Client: The target is a Cupin 2 conserved barrel domain-containing protein from the Parcubacteria group.

Target sequence: MKITHPGFSKAAVIDTTKKYGEKGQYKLFSSSSFGLKNILVNAKKKNFEVRHDYDLIKVMGKKLPFRFIVTDIPPRHIQPFHTHKSLHEITIVISGEIFYIESNKLSEINTSKSEIKKNGTKLVEGDLVIDDKIKRHTIANFSKKYARMITIQSAKKTGINLVTDWIH

Starting minibinder: LEELKKEYPENYEKAVEKIKKFLAFHLRDMPEKRQERIAKKVLKAFRALHLKTAKSFLEEAEEELEQ

Consultant: All structures and binding changes here are computed by a predictive model, not measured.

Client: The first step makes K18W and F25M in the binder's first helix. K18 rests on target I57 and F68, and F25 on target I3, T4, H5 and P6.

Consultant: The pair is predicted to be neutral, so the starting design remains the parent, the best so far. The binder shifts, with W18 against target Y54, L56 and F68, and M25 keeping only P6. Gains and losses may cancel.

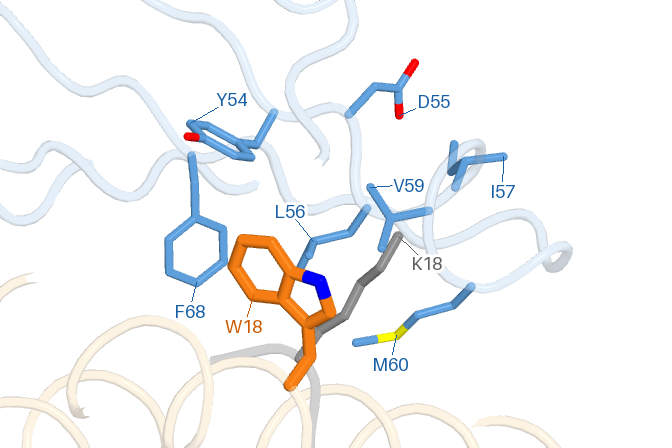
K18W near target Y54, L56 and F68, with the old side chain gray, the new one orange and target residues blue. Each close-up shows one of several predicted models, with close polar atoms joined by dashes; the text counts only contacts that most of the models share.

Client: What about L58Y in the second helix, where the leucine touches target M60?

Consultant: Computed binding is about level, and the parent stays. Y58 finds no lasting partner, suggesting that the M60 contact contributes little.

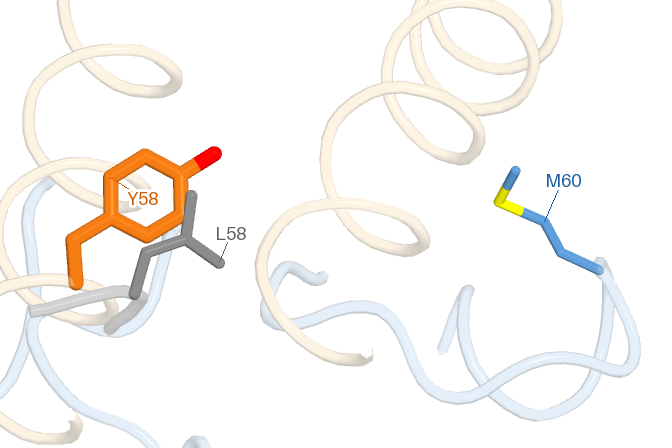
L58Y beside target M60.

Client: And K14Y in the first helix? The lysine only grazes target I57.

Consultant: It is predicted to be tolerated, without displacing the parent. The ring lies against target I57 and V59, but binder R34 loses its salt bridge to target E125, perhaps offsetting that.

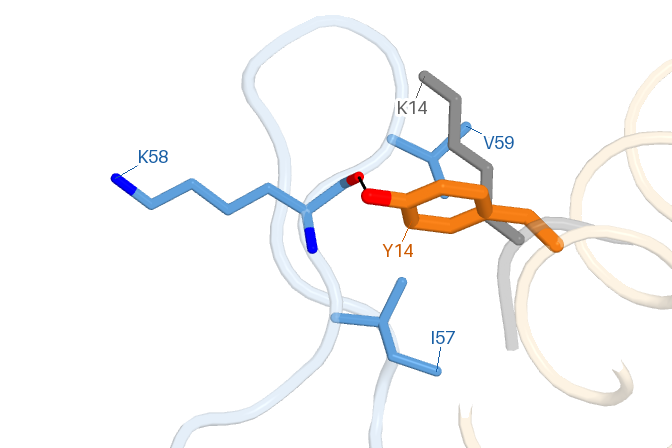
K14Y with target I57, K58 and V59.

Client: Next is F22L, in the same helix. F22 sits against target Y54, F68, V70 and I150.

Consultant: This ranks better and becomes the parent. L22 keeps target Y54 and F68, trading V70 and I150 for P6, while binder K18 hydrogen-bonds to the target's D55 backbone. A smaller, still hydrophobic side chain may let the helix settle more comfortably.

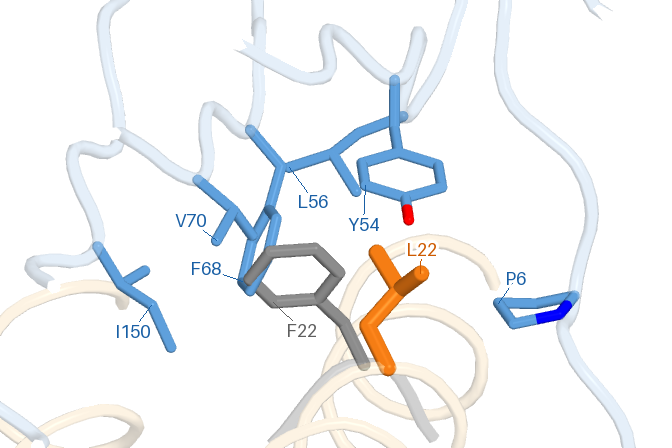
F22L among target P6, Y54, F68, V70 and I150.

Client: How about A15K with L27W? A15 touches target I57, and L27 target I94.

Consultant: The rank hardly changes, so neither is kept. The binder repositions, K15 reaches target M60, and W27 has no stable contact. Neither original contact appears indispensable.

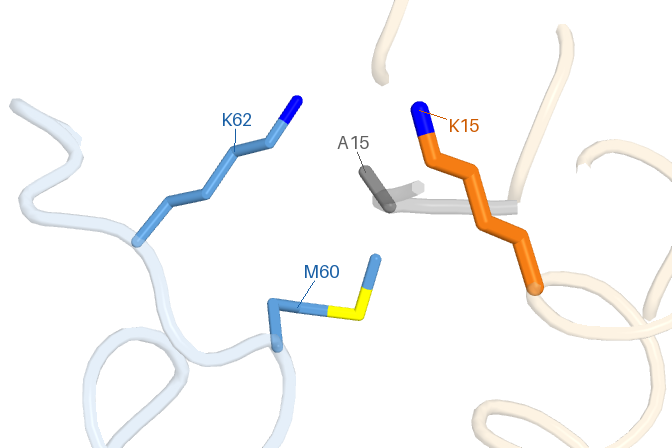
A15K near target M60 and K62, with the old binder overlaid on the new pose.

Client: In the second helix, what of I38L and A45S? I38 lies on target G126, and A45 on target I90 and L128.

Consultant: Together they are expected to enhance affinity, and both enter the parent. L38 reaches target I94 and E125, S45 keeps I90, and binder H26 gains a backbone hydrogen bond to target R148. Leucine's different branching may suit the I94 patch, though neither substitution is isolated.

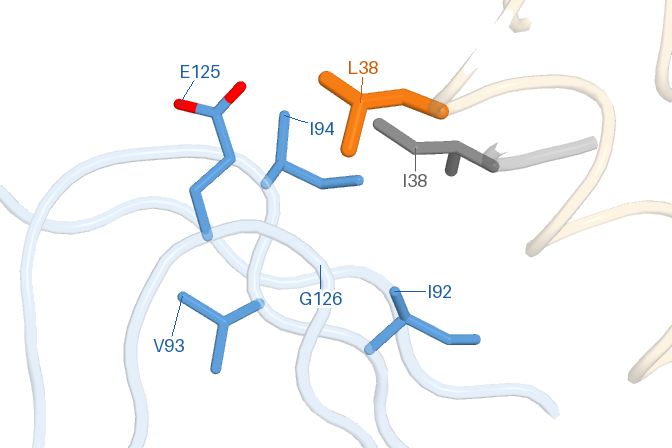
I38L near target I94, E125 and G126.

Client: Then L49H and K52R. L49 contacts target H88, I90, I152 and Q153; K52 leans on target H88 and forms a salt bridge with D132.

Consultant: Computed binding goes down, so the parent stands. H49 adds a hydrogen bond to target S154, and R52 keeps the bridge but leaves H88. A polar ring may fit poorly between the target's isoleucines, although either substitution could be responsible.

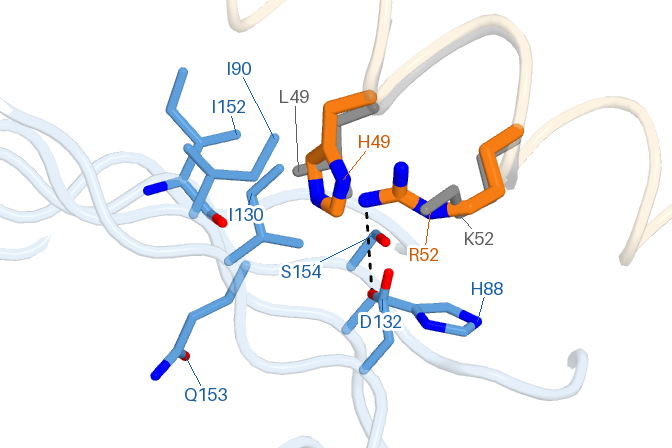
L49H and K52R with target H88, I90, D132, I152 and S154.

Client: What happens with L38P and V42A? L38 meets target I94 and E125, and V42 target F68 and I150.

Consultant: They are predicted to be severely damaging and are dropped. The binder moves, P38 touches target G126, and A42 scarcely reaches the nearby hydrophobic residues. Proline probably disturbs the helix, while alanine leaves space unfilled.

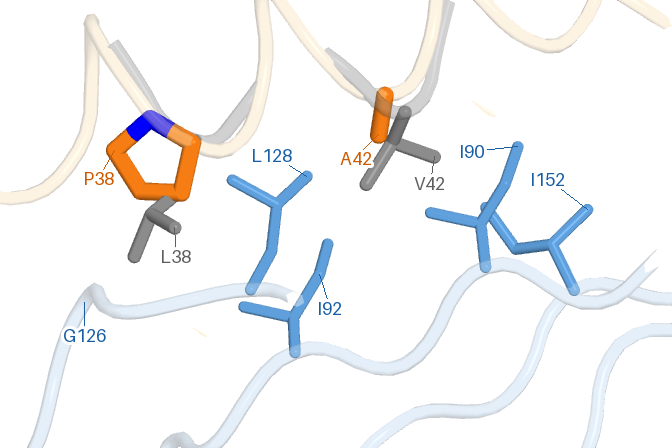
V42A and L38P near target I90, I92, G126, L128 and I152, with the old binder overlaid on the new pose.

Client: Consider F46I with E60Y. F46 nestles against target L56, F66 and I152. E60 lies along target K157 and T158, hydrogen-bonding to the latter's side chain and backbone.

Consultant: That ranks far worse, leaving the parent in place. I46 loses target L56, and Y60 touches T158 without the hydrogen bonds. Reduced hydrophobic bulk and lost polar anchoring could both contribute.

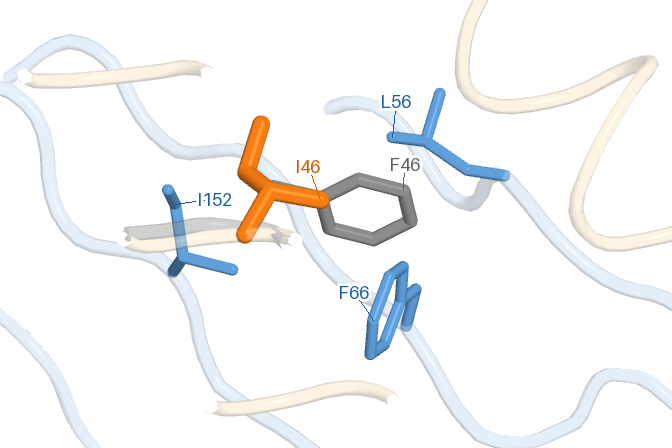
F46I with target L56, F66 and I152.

Client: And S45A with S56A? S45 touches target I90, while S56 contacts target K156 and hydrogen-bonds to H88.

Consultant: The predicted effect is neutral, and the parent is retained. A45 still meets target I90, and A56 only brushes K156. Neither hydroxyl seems essential, which hints that I38L mattered more in the earlier gain.

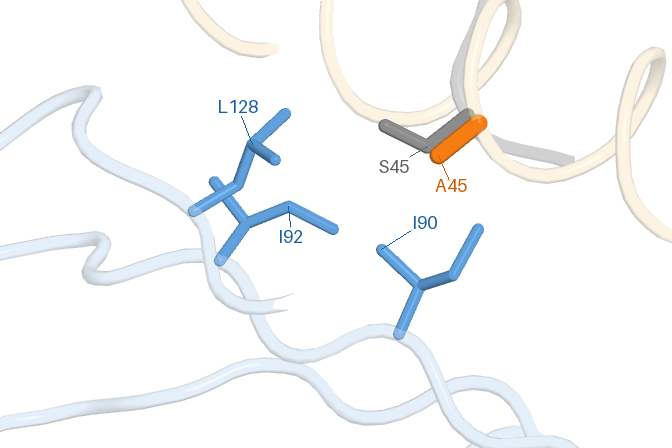
S45A near target I90, I92 and L128.

Client: Back in the first helix, what does N11Q do? N11 rests on target I57 and hydrogen-bonds to the K58 backbone.

Consultant: It is expected to reduce affinity sharply, so the parent is unchanged. Q11 has no consistent contact, and binder E3 and L4 lose target M60 and V59. The longer amide may be unable to reproduce asparagine's hydrogen bond in this setting.

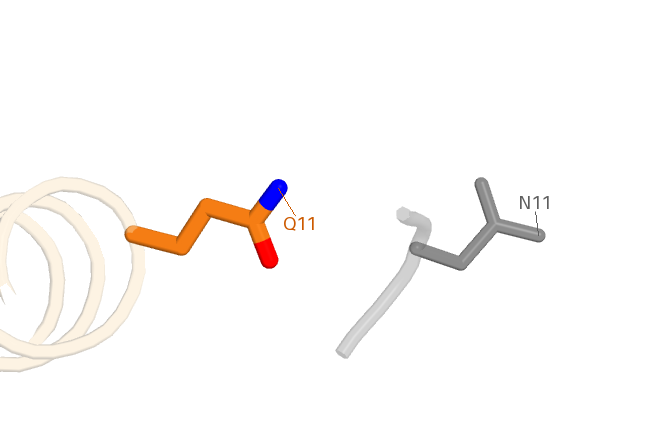
N11Q with the old binder overlaid on the new pose, and no target residue near enough to draw.

Client: Next come L4F and K18L. L4 touches target V59; K18 contacts target L56 and hydrogen-bonds to the D55 backbone.

Consultant: These rank alongside the parent, which stays. F4 has no persistent partner, while L18 lies on target L56 and V59. Hydrophobic contact may compensate for the lost hydrogen bond.

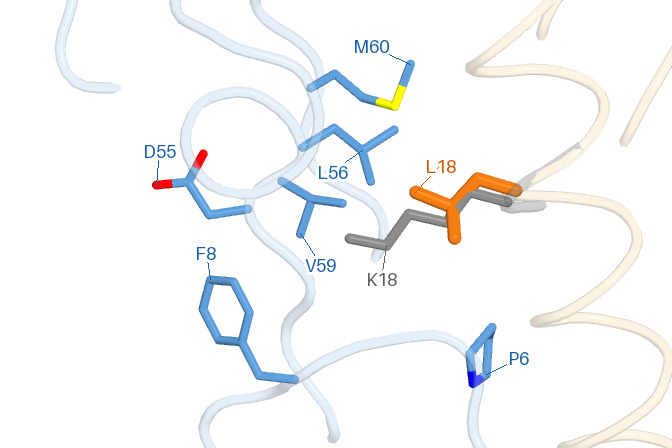
K18L near target D55, L56 and V59.

Client: What about N11L with K41E? N11 holds target I57 and the K58 backbone, and K41 lies against target G126, hydrogen-bonding to its backbone.

Consultant: The combination is predicted to be deleterious and is set aside. In a shifted pose, L11 meets target I57 and V59, and E41 just skims L128. Both side chains lose their hydrogen bonds, and the nearby target E125 may repel glutamate, but the causes cannot be separated.

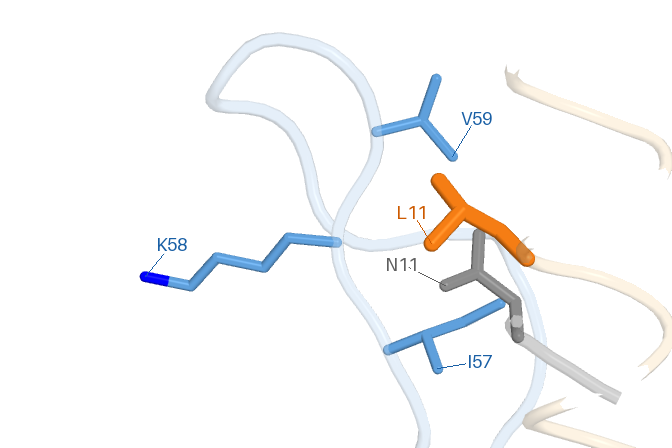
N11L beside target I57, K58 and V59.

Client: Now N11Q with A15G. Both original residues touch target I57, and N11 also has its bond to the K58 backbone.

Consultant: Computed binding goes up, making this the parent. Q11 only grazes target L64, G15 has no regular contact, and binder Y8 gains L64. Since N11Q alone ranks far worse on the same parent, A15G makes the difference, at least alongside glutamine. Removing the methyl may let the helix reseat, but the contacts do not really explain the gain.

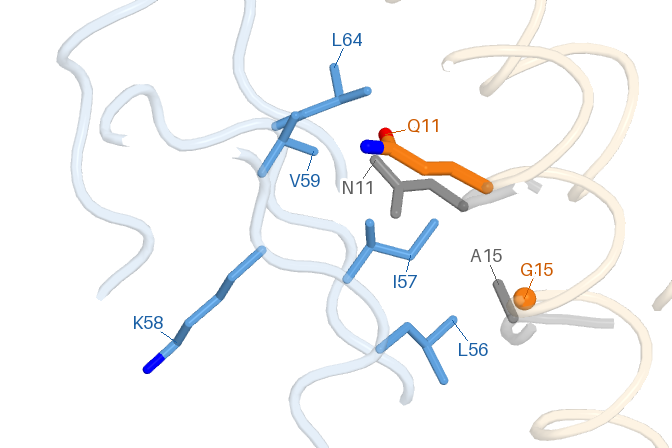
N11Q and A15G near target I57, K58, V59 and L64.

Client: How do L22Q and H50F fare? L22 sits among target P6, Y54 and F68, and H50 on target F66.

Consultant: They rank worse and are not carried forward. Q22 keeps the same neighbors, and F50 adds target I57. Placing an amide in a hydrophobic patch is a plausible cost, though H50F may share the responsibility.

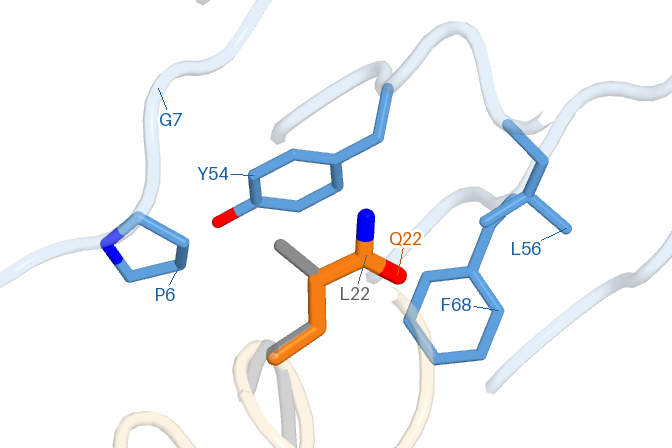
L22Q among target P6, Y54 and F68.

Client: And L22A alone, at that same patch of target P6, Y54 and F68?

Consultant: Computed binding goes down, so leucine stays. A22 keeps target Y54 and F68 but loses P6. Alanine is probably too small here, whereas phenylalanine may be too bulky.

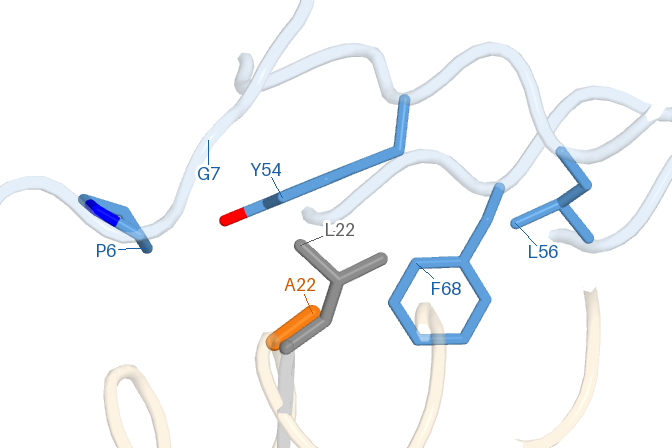
L22A with target P6, Y54 and F68.

Client: What of H26W with R34D? H26 contacts target H52, Y54 and V70, hydrogen-bonding to Y54 and, through its own backbone, to R148. R34 forms a salt bridge with target E125.

Consultant: They are predicted to be strongly deleterious, and the parent holds. W26 keeps those neighbors and the Y54 bond, but touches target R148 without the backbone bond. D34 loses the bridge, and binder R37 and L38 also leave E125. Charge repulsion is a likely cause, though tryptophan's bulk may contribute.

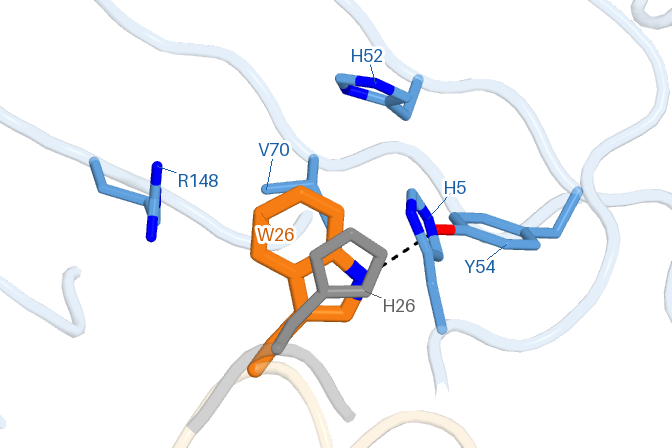
H26W with target H52, Y54, V70 and R148.

Client: Which design is best overall, and what does this target want?

Consultant: The best carries N11Q, A15G, F22L, I38L and A45S. It ranks far better than the start, with a confidently predicted interface.

Final sequence: LEELKKEYPEQYEKGVEKIKKLLAFHLRDMPEKRQERLAKKVLKSFRALHLKTAKSFLEEAEEELEQ

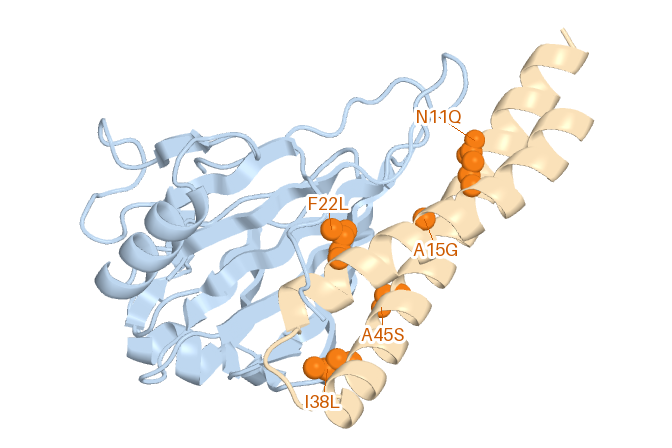
The final complex, with the target pale blue, the binder pale orange and side chains differing from the start as orange spheres.

The predictions favor well-fitted hydrophobic side chains against the target's strands. The clearest case is a medium-sized leucine at binder position 22, against target P6, Y54 and F68. Evidence from paired substitutions also supports binder L38 on target I94, V42 on F68 and I150, F46 on F66 and I152, and L49 between I90 and I152.

Around that core, the favored design has polar anchors: binder H26 at target Y54 and R148, K41 at the G126 backbone, E60 at T158, and positive R34, R37 and K52 facing acidic E125 and D132. Binder position 45 accepts alanine or serine, and glutamine at 11 is favored only with glycine at 15.

The predictions argue against shrinking the core side chains or making them polar, putting proline in the second helix, and placing negative charge near target E125. Extra aromatic bulk at binder positions 4, 14, 18, 27 and 58 brings no computed gain in the variants tried.